The site on this target, a DUF739 family protein from Macrococcus brunensis, mixes two kinds of chemistry. Nonpolar side chains in its loops lie beside helices rich in lysine, arginine and glutamate, so a binder has to cover a greasy patch while accommodating charges of both signs. The binder here is a nanobody, and both chains are numbered sequentially, without an antibody numbering scheme. All structures and binding outcomes below are computational predictions, not measured results.

Target sequence: MVNLFCTENRTERNESMEEVFDYEKLRSRMKECGFSQDNLAKSASIGRTSLSLKLNNKVAFTQTDMRRISKVLFIAAEEIGPYFFTPLVQKTELKGRGG

Starting nanobody: QVQLQESGGGLVQAGGSLRLSCVASGRISSSDVMVWFRQAPGKERKFVAAIRDSGTYYAESVKGRFTISRDNAKNTVHLQMNSLKPEDTAVYYCHSIDDSGTNSYWGKGTQVTVSS

A model of the two together, with the target as the first chain:
């Protein structure tokens, strides 16, 4: 990702790559529930390649994807935000906290 | 409208057993998913076990020790907890998710405390 401003000024740039998400909470829930990417794709009726692209910020999850995945992974409706919409924080921002 | 009521929590010594129950009022379809979560003080709510038509699912930390089961005639889900450890201490919540995934309901929770 070369968008240098995605975490400081989210309204800057208006291109198709304006937001990327941190899916670590989703990946952690997959592990907790015993789901591989392949098994999750099958259970949620999402193509295996499609799920991989979505988890790697190449393609957005649709509303239908999020509903199906949440059902499979037992994610409550009010918790969808943290699983699918947590902004990605690049590590280069962490050095700014130190100084 | 669904209401969930947990029971069966309490204080137990390490190595002991408890059986939690969750009774649903209102309509619960056999295609709905019933889930147990737990939340230790100061920590995030964590998945424990789930049951649906296609089978049962368990968090790695409880596999082999906990068993989820369902009694559709009584609209009840159980969590049999064996070989309890102090790290199992938490409030245990029952959760239902309907087939569409749009409606979900939470119980008020039942405290489980495992002392050494």
């Amino acid at each position: 990702m070369v968008n240098l401003f995605c975490t400081e000024n989210r309204t800057e740039r208006n291109e198709s790559m304006e937001e990327v998400f941190d899916y670590e909470k989703l990946r952690s829930r997959m592990k907790e529930c015993g789901f591989s990417q392949d098994n999750l794709a099958k259970s949620a009726s999402i193509g295996r390649t499609s799920l991989s692209l979505k988890l790697n910020n190449k393609v957005a999850f649709t509303q239908t994807d999020m509903r199906r995945i949440s059902k499979v992974l037992f994610i409550a409706a009010e918790e969808i935000g943290p699983y699918f919409f947590t902004p990605l924080v690049q590590k280069t921002e962490l050095k700014g906290r130190g100084g | 409208q669904v209401q969930l009521q947990e029971s069966g929590g309490g204080l137990v010594q390490a190595g002991g057993s408890l059986r939690l129950s969750c009774v649903a009022s209102g309509r619960i379809s056999s295609s709905d998913v019933m889930v147990w979560f737990r939340q230790a003080p100061g920590k995030e709510r964590k998945f424990v076990a789930a049951i649906r038509d296609s089978g049962t699912y368990y968090a790695e930390s409880v596999k082999g020790r906990f068993t989820i089961s369902r009694d559709n005639a009584k609209n009840t889900v159980h969590l049999q907890m064996n070989s309890l450890k102090p790290e199992d201490t938490a409030v245990y919540y029952c959760h239902s998710i309907d087939d569409s995934g749009t409606n979900s309901y939470w119980g008020k929770g039942t405290q489980v405390t495992v002392s050494s």

At the start, binder residues V33, V35, F37, F47, A50, Y57 and I97 gather around target F74. Binder E44 and D99 form salt bridges with target K25 and K71, respectively, and binder W106 hydrogen-bonds to target E78. Each trial mutates the incumbent, the best design so far, and is compared with it.

The first trial is S104Q, in CDR3, where the serine only grazes target A76 and A77. The modeled complex suggests that the mutation loosens binding. Q104 packs on target A77 and hydrogen-bonds to its backbone, but binder F37 leaves target F74 and binder H95 leaves target A76. The longer side chain may gain its contact at the expense of packing elsewhere.

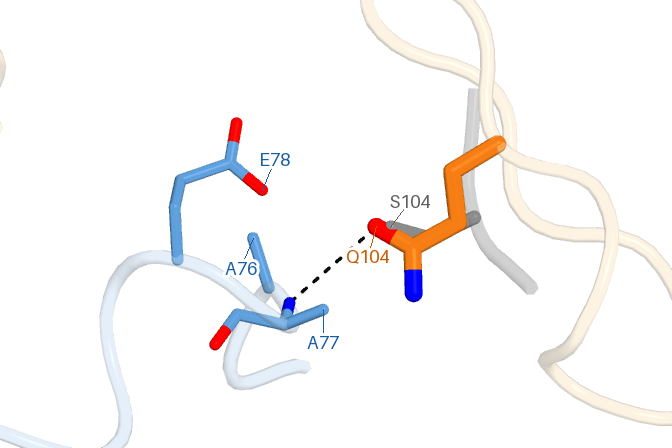
S104Q beside target A76, A77 and E78, with the old side chain gray, the new one orange and target residues blue. These views use one predicted model apiece and draw its polar contacts as dashes; only those that persist from model to model count as bonds in the text.

H95Y replaces a CDR3 histidine that packs on target A76. The variant's predicted interaction loses strength against the incumbent. Y95 keeps that packing and hydrogen-bonds to the backbone of target A77, while binder F47 and W106 gain packing on target E32 and E78. However, binder F37 and I97 both come off target F74, which suggests that these gains cannot pay for uncovering the ring.

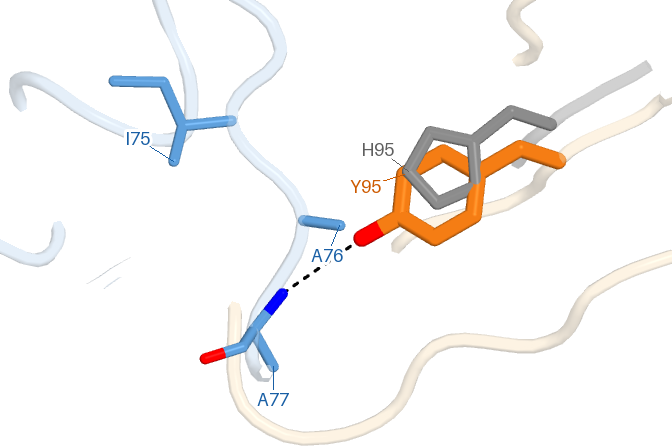
H95Y with target I75, A76 and A77.

R52N/A59L changes two CDR2 residues on the fringe of the interface: R52 brushes target K71, V72 and F74, and A59 brushes target E32. The pair is predicted to reduce affinity sharply. The model cannot place the variant reliably, and the slight original contacts do not explain why or single out either mutation.

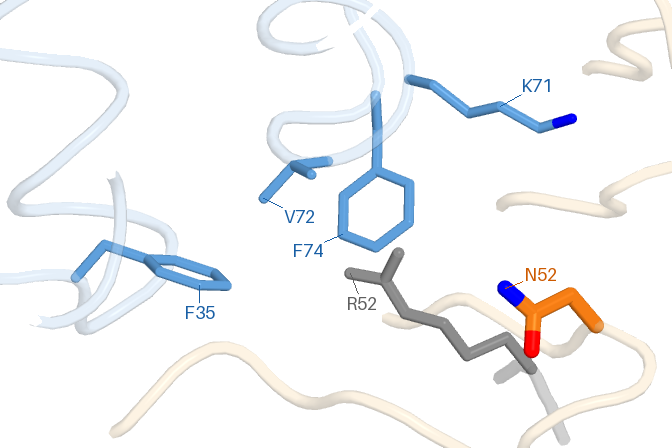
R52N with target F35, K71, V72 and F74.

A59Y/D99Q alters the same alanine near target E32, along with the CDR3 aspartate that meets target K71 through both a salt bridge and a backbone hydrogen bond. With these mutations, computed binding appears diminished. Y59 packs on E32, and Q99 keeps the backbone bond but has no charge to pair with the lysine. The lost salt bridge is a plausible cause, though the tyrosine may also contribute.

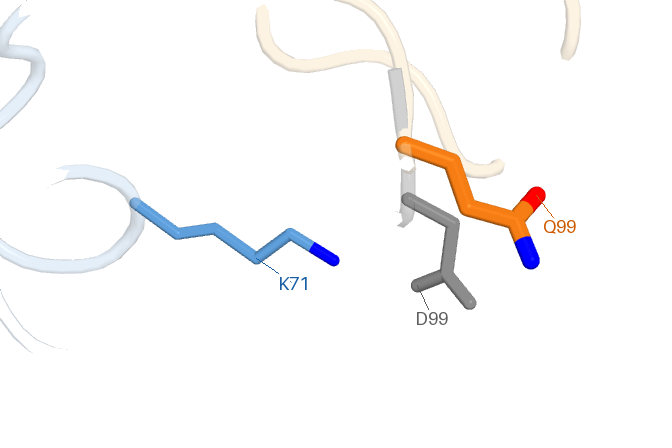
D99Q with target K71.

Y57R replaces a CDR2 tyrosine that packs on target F35 and F74. The model suggests tighter binding, and the variant becomes the incumbent. R57 still packs on both rings, adds packing on target C33 and hydrogen-bonds to its backbone. Arginine probably suits this spot because its long stem can lie against nonpolar groups while its tip donates to a carbonyl. Elsewhere, binder K46 and F47 pack on target E32, and binder G101 forms a main-chain hydrogen bond with target A77. Binder F37 gives up target F74, and binder H95 and W106 give up target A76.

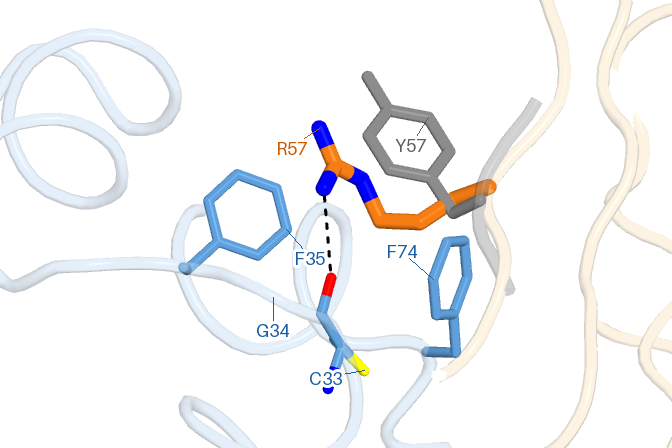
Y57R with target C33, G34, F35 and F74.

A50V/S104M enlarges a CDR2 alanine that packs on target F74 and removes a serine that, in this incumbent, hydrogen-bonds to target E78. The modeled interaction loses a great deal of strength. No dependable binding geometry emerges. Valine may crowd the ring, and methionine cannot replace the hydroxyl's bond to the carboxylate, so either could be responsible.

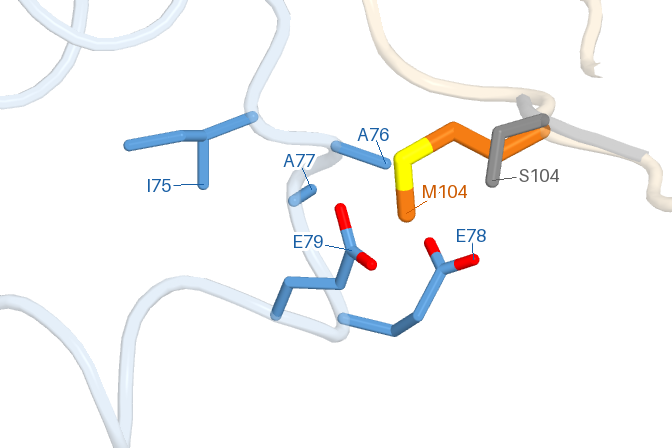
S104M laid onto the incumbent's pose, with target I75 through E79.

I97Y/T102W puts two aromatics into CDR3, where I97 packs on target F74 and A76 and T102 only grazes target A77. This is predicted to be an affinity-reducing change. W102 packs on A77, but Y97 merely skims target S70, F74 and I75. Binder F37 regains F74 and binder W106 bonds to target E78, while binder F47 loses target E32. Giving up the isoleucine's close fit may outweigh the gains.

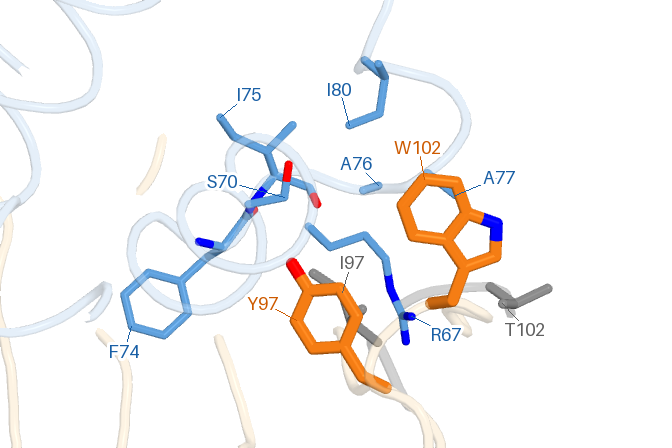
I97Y/T102W with nearby target residues, including S70, F74, I75, A76 and A77.

N103D adds a negative charge at a CDR3 position that has no lasting contact with the target. In its presence, predicted binding appears greatly diminished. The model finds no trustworthy complex, and direct contacts offer no explanation. A change in loop shape or repulsion from the target's acidic E78 and E79 is conceivable.

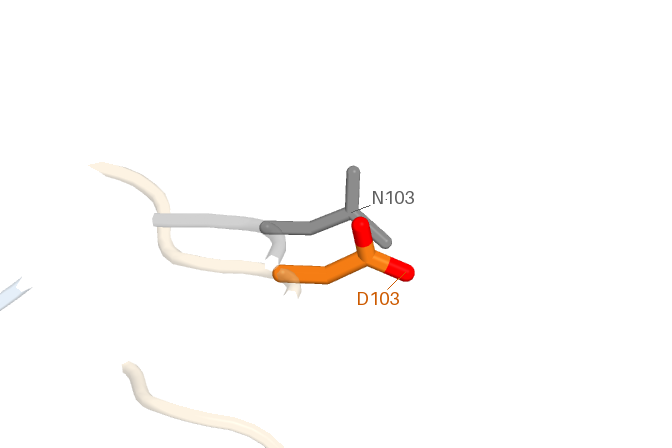
N103D, with no target residue close enough to be drawn.

R52F replaces the CDR2 arginine that, in the incumbent, hydrogen-bonds to the backbone of target K71. The model suggests much looser binding. The variant has no well-defined place on the target. A phenylalanine side chain cannot donate a hydrogen bond, so the likely cost is leaving the K71 carbonyl without its partner.

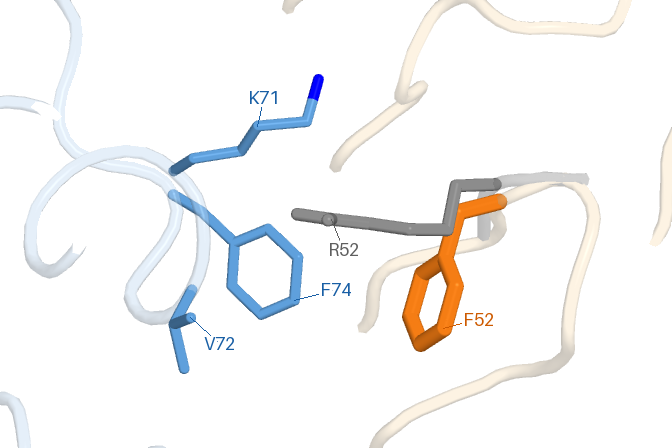
R52F with target K71, V72 and F74.

R52G/T102F removes that same arginine side chain and puts a ring in place of the threonine that brushes target A77. The predicted interaction is far weaker than the incumbent's. Again the docking is uncertain. Losing the donor to target K71 fits the preceding trial, although glycine's flexibility or the new ring could add to the damage.

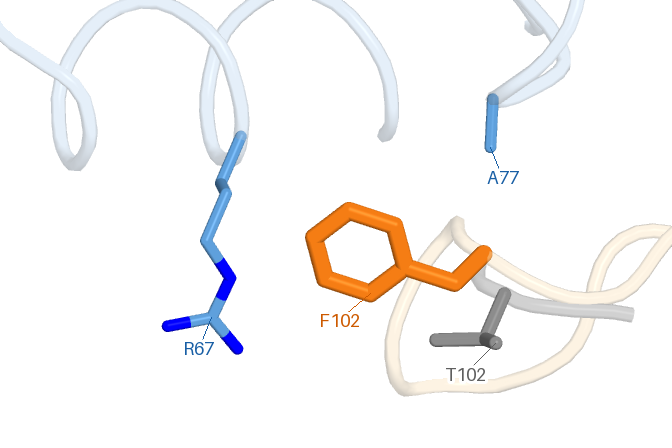
T102F with target R67 and A77.

Y58F/I97W takes the hydroxyl off a CDR2 tyrosine in faint contact with target E32 and C33, and enlarges the isoleucine that packs on target F74 and A76. The pair is computed to be strongly affinity-reducing. There is no reliable complex to inspect. Tryptophan may be too bulky for the space at 97, but its effect is not separated from that of Y58F.

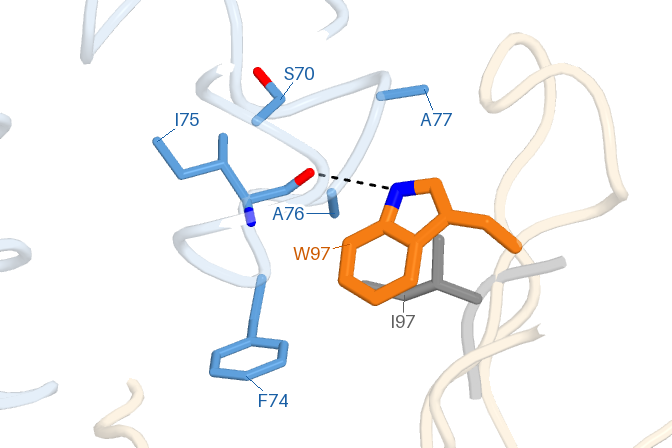
I97W with target S70 and F74 through A77.

V33R/R52F changes a CDR1 valine that packs on target F74, together with the arginine bonded to the backbone of target K71. With both present, predicted binding appears greatly enhanced, and this variant becomes the incumbent, still carrying Y57R. R33 takes over the hydrogen bond to the K71 backbone and packs on K71 and F74, while F52 also packs on F74. The two positions seem to trade roles: with the donor supplied from 33, position 52 is free to offer a ring. R52F alone is strongly unfavorable in the model, so its effect depends on its partner. V33R is not tested alone, and the gain belongs to the pair.

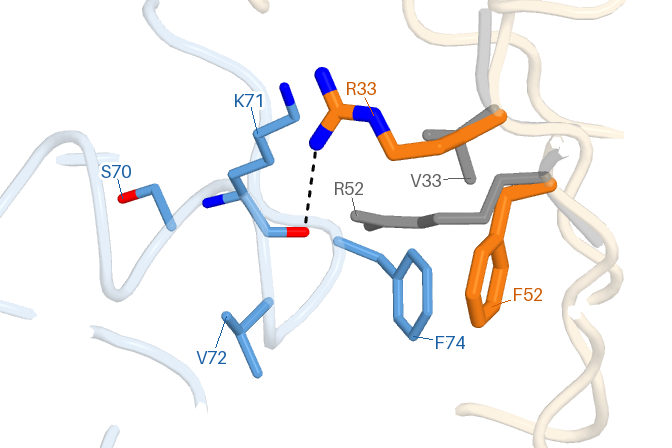
V33R/R52F with target S70, K71, V72 and F74.

R57G removes the side chain that bonds to the backbone of target C33 and packs on target C33, F35 and F74. The modeled complex suggests that binding loosens markedly. G57 makes no persistent contact, so the loss of both packing and hydrogen bond is the probable cause, perhaps compounded by a more flexible backbone.

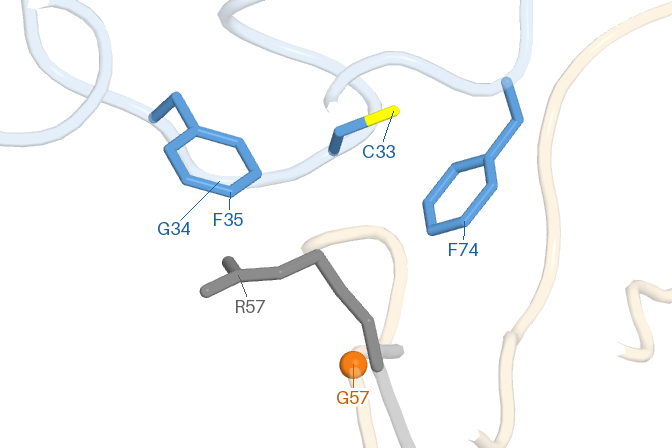
R57G with target C33, G34, F35 and F74.

V35L/I97Y enlarges two aliphatic residues, in CDR1 and CDR3, that both pack on target F74. The computed interaction loses much of its strength. The model does not settle on a binding mode. Extra bulk at two points around the ring may spoil the fit, though the contributions cannot be told apart here.

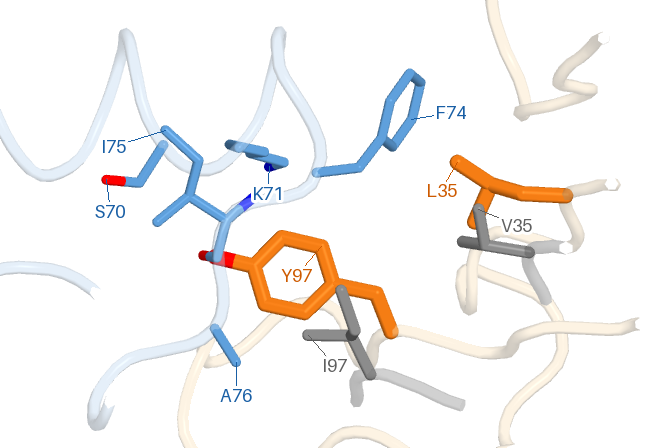
V35L/I97Y with target S70, K71, F74, I75 and A76.

R57S puts a small polar residue in place of the arginine that spans target C33, F35 and F74. It is predicted to reduce affinity. S57 retains packing on F74 but reaches neither C33 nor F35. The penalty is milder than with glycine, consistent with serine preserving part of the contact while being too short for the rest.

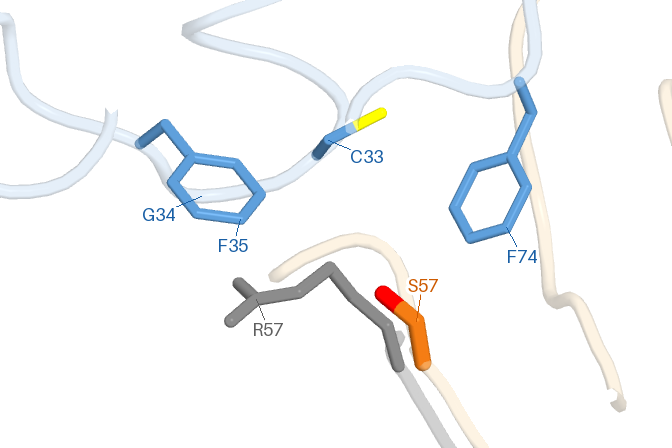
R57S with target C33, G34, F35 and F74.

F52W/S104D enlarges the ring that packs on target F74 and replaces the serine bonded to target E78. In the presence of this pair, modeled binding appears much diminished. W52 still packs on F74, but D104 sets one carboxylate close to another at E78. Binder G101 loses its main-chain bond to target A77, although binder D99 gains a backbone bond to target K71. Charge repulsion is the likeliest explanation, without ruling out a cost from tryptophan.

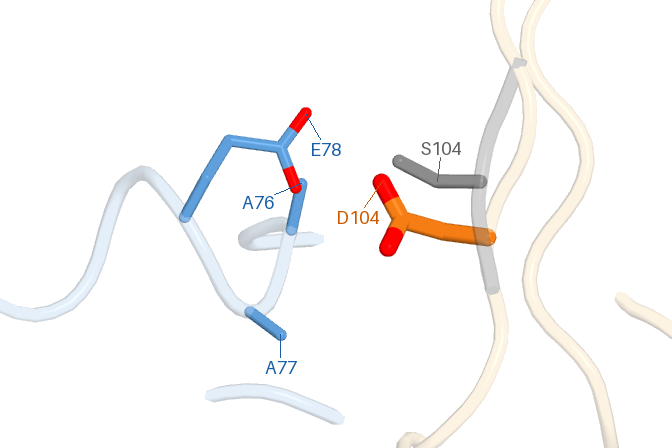
S104D with target A76, A77 and E78.

I97Y on its own replaces the CDR3 isoleucine that packs on target F74. The model suggests that it loosens binding substantially. Y97 still packs on F74, but binder R57 loses its hydrogen bond and packing with target C33, and binder G101 loses its bond to target A77. The larger side chain probably shifts the nanobody enough to break contacts on both sides of the ring.

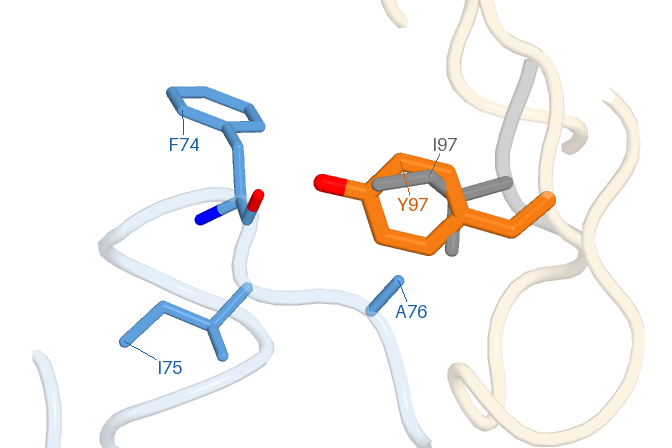
I97Y with target F74, I75 and A76.

A50W replaces the small CDR2 residue lying against target F74. The predicted interaction falls far below the incumbent's in strength. No convincing complex forms in the model. As with the variant carrying valine here, the result suggests little room for more than a methyl group.

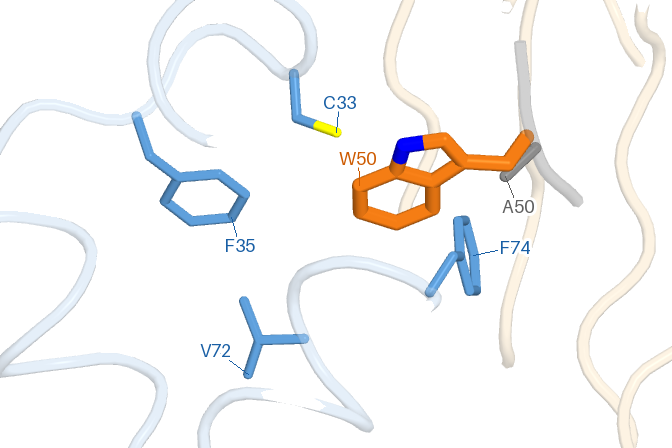
A50W with target C33, F35, V72 and F74.

The best design overall is V33R/R52F/Y57R. It is predicted to bind far better than the starting nanobody, with a confidently modeled interface.

Final nanobody: QVQLQESGGGLVQAGGSLRLSCVASGRISSSDRMVWFRQAPGKERKFVAAIFDSGTRYAESVKGRFTISRDNAKNTVHLQMNSLKPEDTAVYYCHSIDDSGTNSYWGKGTQVTVSS

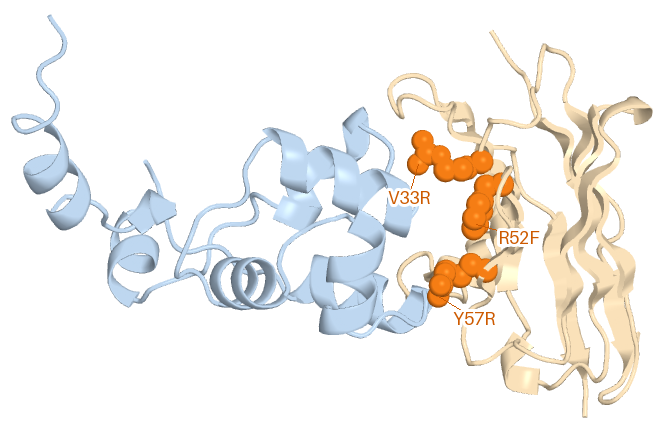
The final complex, with the target pale blue, the binder pale orange and the mutated side chains as orange spheres.

The predictions favor a binder that encloses target F74 closely and hydrogen-bonds to the exposed backbone around it. The enclosure uses a small residue at binder position 50, compact aliphatics at 35 and 97, and phenylalanines at 47 and 52. Arginines at 33 and 57 add packing while reaching the backbones of target K71 and C33, and the ring at 52 is favored only with R33 present to supply the donor.

Around the rim, the favored design keeps binder E44 and D99 opposite target K25 and K71, a small hydroxyl at binder 104 for target E78, and binder G101 against the backbone of target A77. Framework F37, K46 and F47 rest on target R29 and E32. The predictions argue against added bulk at binder 50, 95 or 97, a short side chain at 57, a negative charge at 103 and probably at 104, and any mutation that leaves the backbone of target K71 without its arginine partner.